The target is a toxin from Asticcacaulis.

Target sequence: MANFTLSDEAGQDLKSIAHYTLDRFGYEQARKYRYELHETLMLLTKRPGIGAGCEQIRTQTRRFSHLSHIIYYRPLKQGILVLRILHHSQDPLGRL

Starting minibinder: DSKKFQVIPALFFLQVLAKGNHPYANKLSKEDKKEFKKLVKEIKELLKEDTEESIEEAYKLMEKAEEILDKAKEQ

Structure prediction before any mutation:
């Protein structure tokens, strides 16, 4: 059974996303965004190759856009490691 | 497990609201805020225990907390 693992930094990114979406759009939209983000992470777990390579930033790292955010992850033997979940306006350099 | 990964992000949302600093927290009654803080504490302990049974219970508590929020919004 495929799994995803959150880095400590990705866990903090989820907290920031929770604050951002709740503050900007309210609780219902924040909850919806959380469920949709989870579904995208499950998709990446099952099909890790659908993201784009970003080896110029970090080796063995892929990226996948989900609405306003970009998921940076590394495929594993069984599933993925989620490295960061950054708003598309944020510079990934120095954060990966 | 899907239930654990649903509960972890939800806990972050609930912790923000339990602290009372967000505009949505202003819509909660005193009693709801007290119940909310209790649920957040219990969910954290259940996630730390990290058994299939404790995660199932944490998920149920998450749903209860979200029902309180849904009720508050409708008023």
């Amino acid at each position: 059974m495929a799994n995803f693992t959150l880095s400590d930094e990705a866990g903090q990114d989820l907290k920031s996303i929770a604050h951002y979406t709740l503050d900007r759009f309210g609780y219902e939209q924040a909850r919806k965004y959380r469920y949709e983000l989870h579904e995208t992470l499950m998709l990446l777990t099952k099909r890790p190759g659908i993201g784009a390579g970003c080896e110029q930033i970090r080796t063995q790292t892929r990226r996948f856009s989900h609405l306003s955010h970009i998921i940076y992850y590394r495929p594993l033997k069984q599933g993925i490691l989620v490295l960061r979940i950054l708003h598309h306006s944020q510079d990934p350099l120095g954060r990966l | 497990d899907s239930k654990k990964f649903q509960v972890i992000p939800a806990l972050f949302f609930l912790q923000v609201l339990a602290k009372g600093n967000h505009p949505y927290a202003n819509k909660l009654s005193k009693e709801d805020k007290k119940e909310f803080k209790k649920l957040v504490k219990e969910i954290k302990e259940l996630l730390k225990e990290d058994t299939e049974e404790s995660i199932e219970e944490a998920y149920k508590l998450m749903e209860k907390a979200e029902e309180i929020l849904d009720k508050a919004k409708e008023q």

Every structure and every gain or loss in binding described here is a computational prediction, unchecked by experiment.

The first design makes the edit E66R in the binder's fourth helix, where the glutamate hydrogen-bonds to target Y27 and forms salt bridges with target R31 and R34. It is predicted to bind worse. No reliable pose emerges, but a positive charge facing two arginines is a likely source of repulsion.

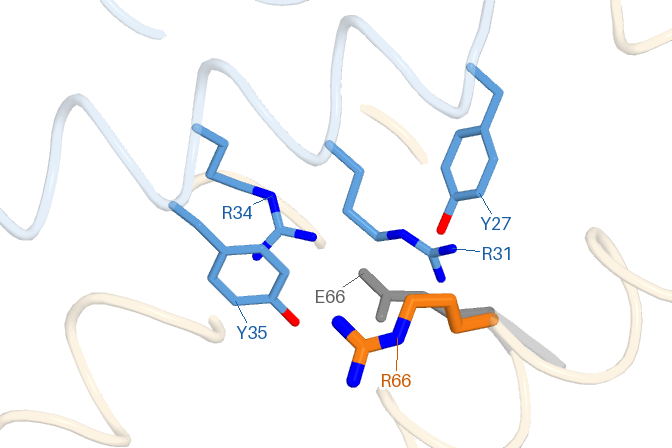
E66R, overlaid on the earlier pose near target Y27, R31, R34 and Y35, with the old side chain gray, the new one orange and the target blue. The close-ups each come from a single predicted structure, whose polar contacts are dashed; the discussion ignores those that don't recur across predictions.

D1N removes the acidic side chain at the binder's N-terminus, which only grazes target N3. The edit is predicted to be advantageous, and this design becomes the incumbent. The asparagine makes no lasting contact, and binder H22 loses a hydrogen bond to the backbone of target D23, so the contacts do not explain the gain.

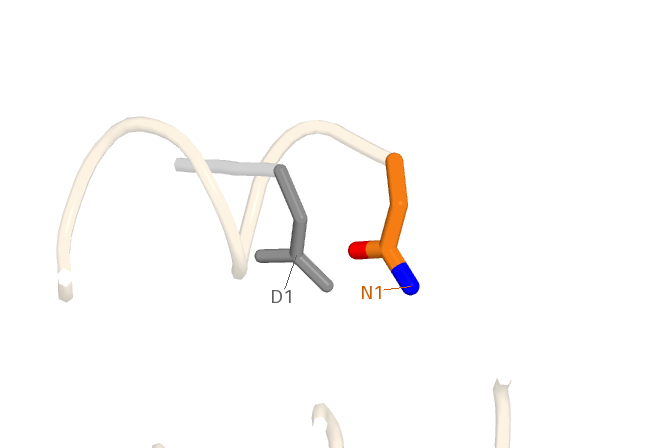
D1N, with no target residue near enough to draw.

L17M changes a first-helix leucine that rests against target L22 and Y27. It is expected to reduce affinity. The complex cannot be modelled with confidence; perhaps the branched leucine fills this spot better than a flexible methionine.

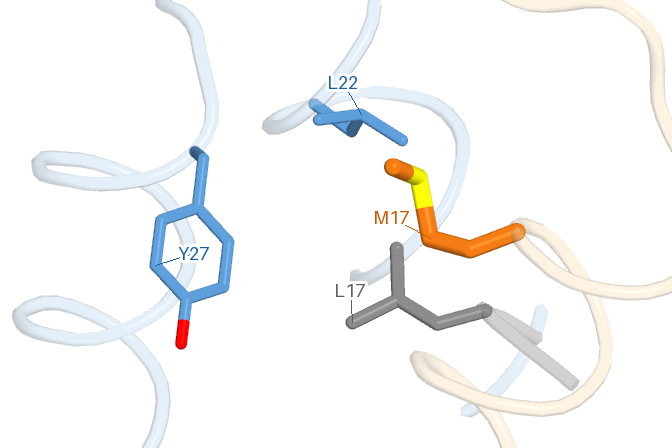
L17M beside target L22 and Y27.

E66L replaces the glutamate that, in the incumbent, pairs with target R34. This design is predicted to bind far worse and has no dependable pose. With both arginine and leucine faring poorly, the negative charge is probably what matters.

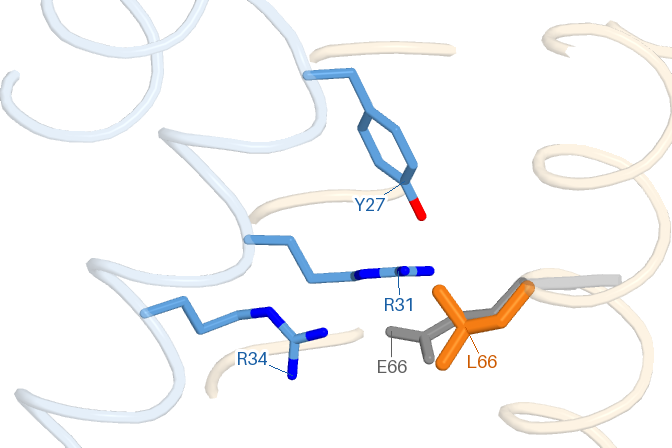
E66L, overlaid on the earlier pose near target Y27, R31 and R34.

F13W enlarges a first-helix ring lying against target A18, A30 and R34. The edit is predicted to be damaging. Its placement is uncertain, but the indole may be too bulky for the space between the target's helices.

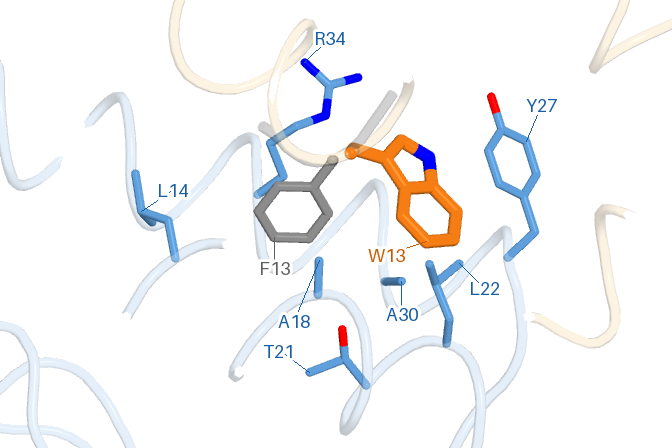
F13W, overlaid on the earlier pose amid target L14, A18, T21, L22, Y27, A30 and R34.

Q6N shortens a first-helix glutamine that leans on target H38. Binding is predicted to be worse. Without a trustworthy model, I can only suggest that the shorter amide no longer reaches the histidine.

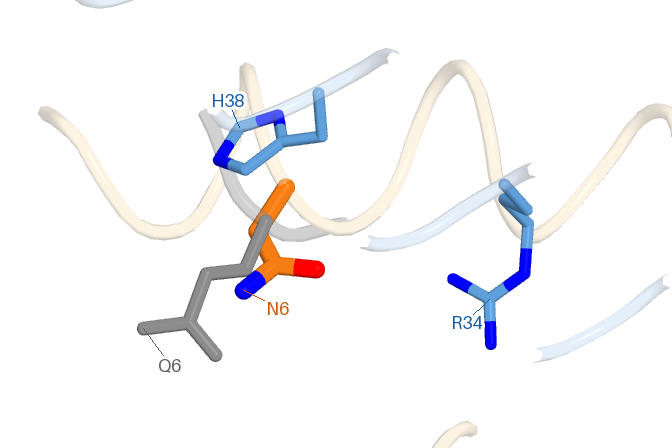
Q6N near target R34 and H38.

I8L, in the same helix, alters an isoleucine that just brushes target L6. The swap is expected to reduce affinity. The binder finds no convincing pose, and so marginal a contact does little to explain why.

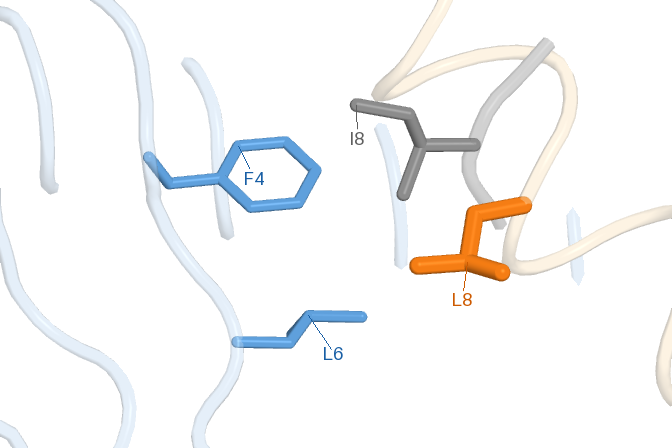
I8L near target F4 and L6.

V16L adds a carbon to a first-helix valine nestled among target K15, A18, H19 and L22. The design is predicted to bind much worse. No pose is well supported; the valine probably fits snugly already, leaving no room for a longer side chain.

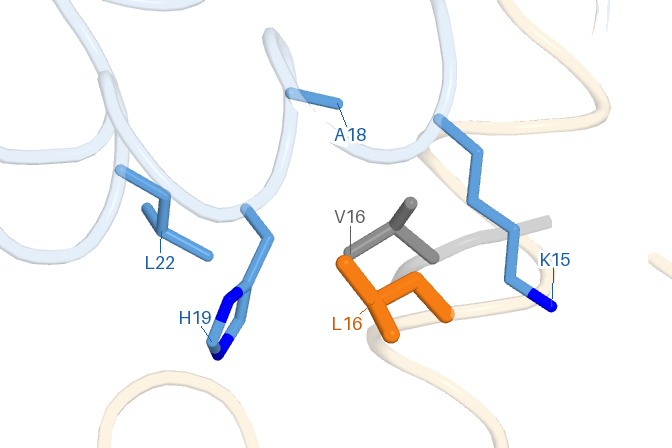
V16L among target K15, A18, H19 and L22.

In the fourth helix, D70V replaces an aspartate that forms a salt bridge with target R31 while sitting near the like charge of target E28. This is predicted to be severely damaging. The docking becomes uncertain, plausibly because a hydrophobic group suits this charged patch poorly.

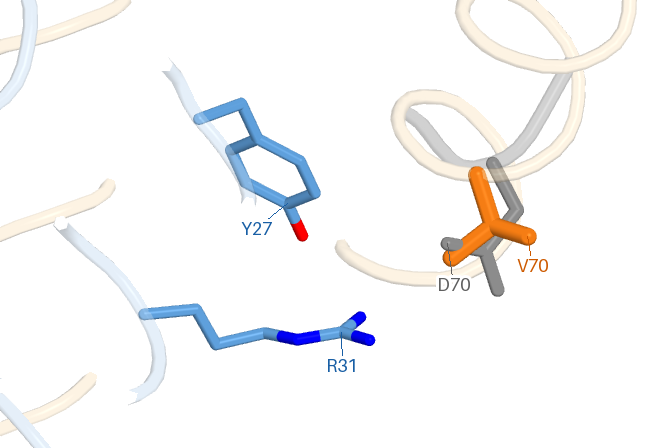
D70V, overlaid on the earlier pose near target Y27 and R31.

P9L exchanges a first-helix proline that, in the incumbent, touches target F4. The edit is expected to enhance affinity and is carried forward with D1N. Leucine keeps F4 and also reaches target R34, H38 and L41, probably filling a largely nonpolar hollow while restoring a backbone NH to the helix. Binder E66 regains its hydrogen bond to target Y27, though binder F5 loses a backbone hydrogen bond to target H38.

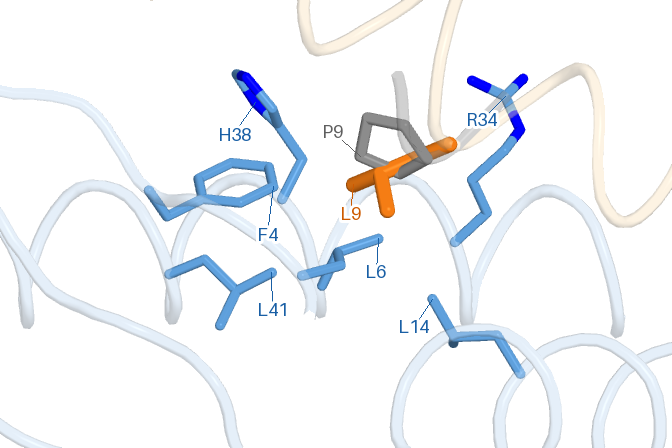
P9L among target F4, L6, L14, R34, H38 and L41.

L9E puts a carboxylate in place of that leucine, which contacts target F4, R34, H38 and L41. Far worse binding is predicted, and the pose is left unresolved. Even with R34 nearby, burying a charge against the target's phenylalanine and leucine is likely to be costly.

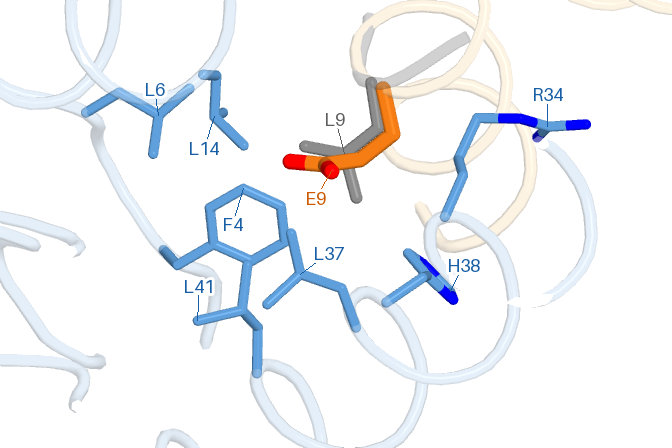
L9E, overlaid on the earlier pose amid target F4, L6, L14, R34, L37, H38 and L41.

H22F changes a binder loop histidine that lies on target L22 and hydrogen-bonds to target D23. It is predicted to be tolerated, with no clear gain, so the incumbent stays. The phenyl ring sits against target H19, L22 and D23, and this extra packing may offset the lost hydrogen bond.

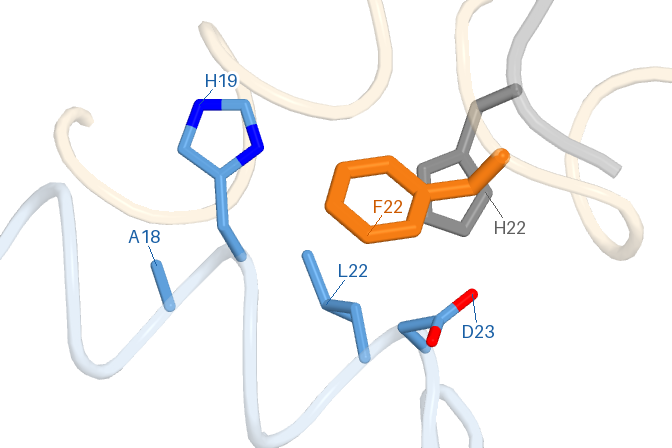
H22F beside target A18, H19, L22 and D23.

D70E lengthens the acid that pairs with target R31 next to target E28. Predicted affinity is essentially unchanged, and the edit is not kept. Glutamate remains near E28 but loses the salt bridge. Set beside D70V, this suggests that an acidic or polar character matters more than that particular pairing.

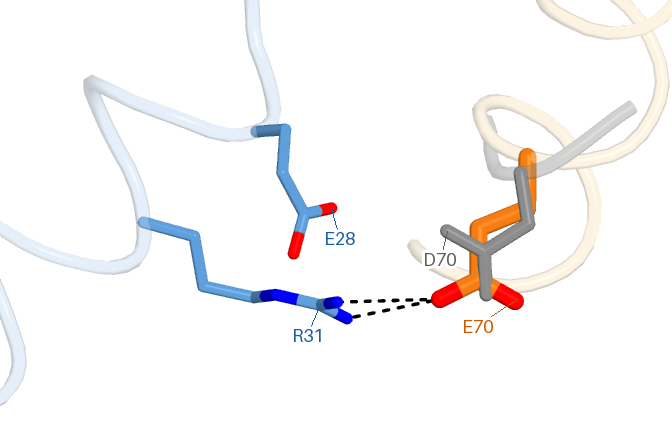
D70E near target E28 and R31.

F13P removes the aromatic ring that meets target A18, A30 and R34. Surprisingly for a proline within a helix, it is predicted to be tolerated, though it does not displace the incumbent. Proline touches target L22 and Y27 instead, and the helix seems to resettle: binder S2 and F5 pick up target H38, while binder Q6 lets it go. The position apparently copes better with lost bulk than with added bulk.

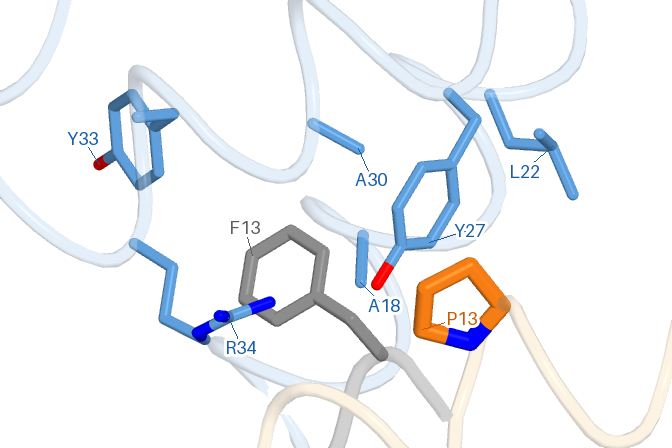
F13P among target A18, L22, Y27, A30, Y33 and R34.

F5G strips the side chain from a phenylalanine early in the first helix, where it rests on target N3 and F4. The design is predicted to bind far better and takes over as incumbent. Glycine only skims target F4 and H38, but the backbone of binder N1 now hydrogen-bonds to target N3, and binder L9 reaches target L37; binder E66 loses target Y27. The ring may have been keeping the helix from seating fully.

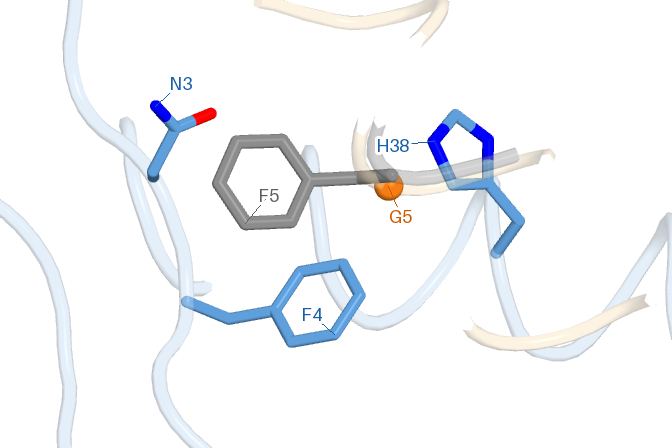
F5G near target N3, F4 and H38.

F12L trims a first-helix ring that spans target L6, G11, L14 and K15. Binding is predicted to be about the same, and phenylalanine is retained. Leucine holds only L14 and K15, but binder Q15 gains a hydrogen bond to target K15, and small gains and losses along the helix seem to cancel.

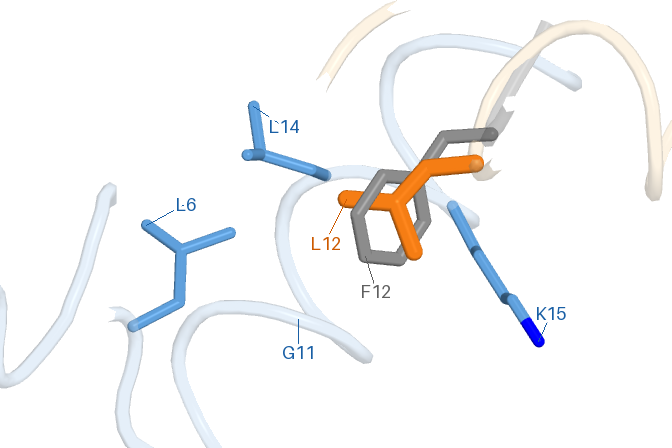
F12L beside target L6, G11, L14 and K15.

L14M alters a first-helix leucine with no stable target contact. The edit is predicted to be neutral and is not adopted. Methionine does not engage the target either, which probably accounts for the indifference.

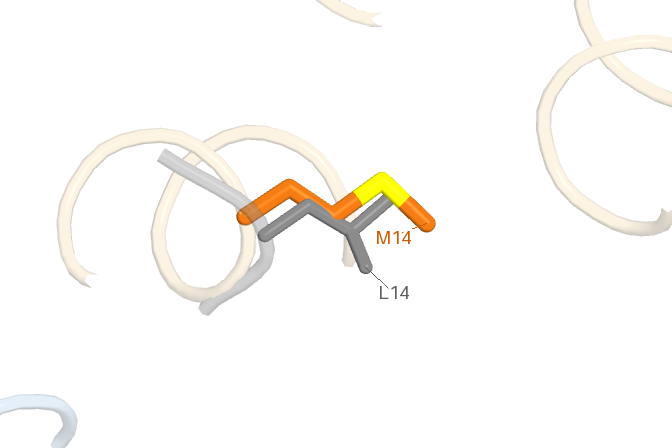
Binder edit L14M, with no target residue within drawing range.

K73F replaces a fourth-helix lysine that lies against target E28 and forms a salt bridge with it. This is expected to reduce affinity. The phenylalanine has no persistent contact, and new interactions from binder H22 and Y24 apparently fail to make up for the lost ion pair.

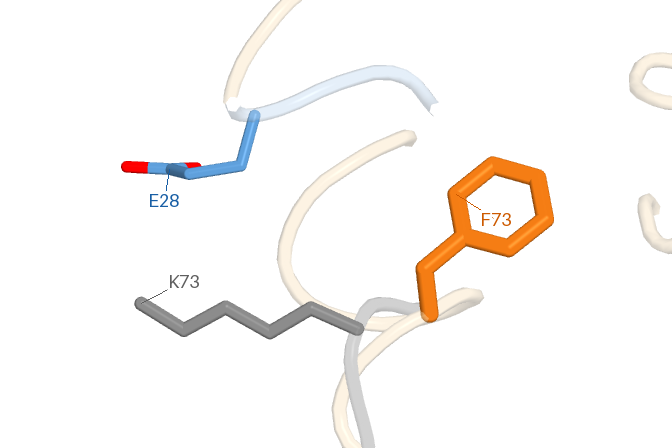
K73F near target E28.

The best design overall is D1N+F5G+P9L, which has a confidently modelled interface and is predicted to bind far better than the starting minibinder.

Its sequence is: NSKKGQVILALFFLQVLAKGNHPYANKLSKEDKKEFKKLVKEIKELLKEDTEESIEEAYKLMEKAEEILDKAKEQ

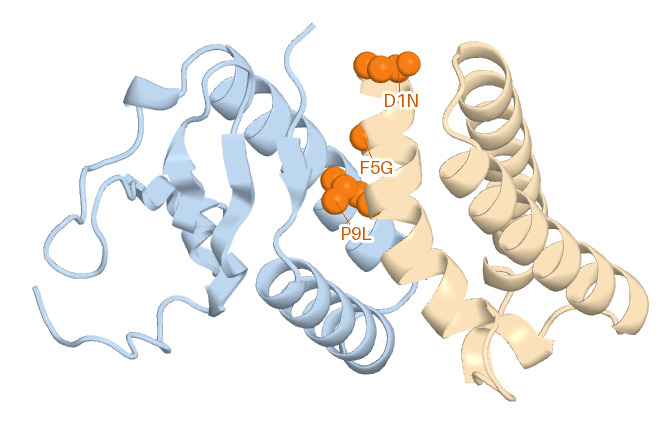
The final complex, with the target pale blue, the binder pale orange and the side chains that differ from the start as orange spheres.

Against this target, the predictions favor a closely seated first helix with carefully sized hydrophobic side chains. Binder position 9 does best with leucine, reaching target F4, R34, L37, H38 and L41, and position 5 with glycine in place of a bulky ring. Binder V16 and L17, over target L22, are best left alone, as are Q6, on target H38, and I8. There is more latitude at binder position 12 (phenylalanine or leucine), 13 (phenylalanine or even proline) and 22 (histidine or phenylalanine). Asparagine is preferred to aspartate at position 1, for unclear reasons.

On the fourth helix, the predictions favor complementary charge: glutamate at 66 for target R34, either acid at 70 near target R31, and lysine at 73 for target E28. The things to avoid are hydrophobic replacements at those three positions, a positive charge at 66, a buried acid at 9 and extra bulk at 13 or 16.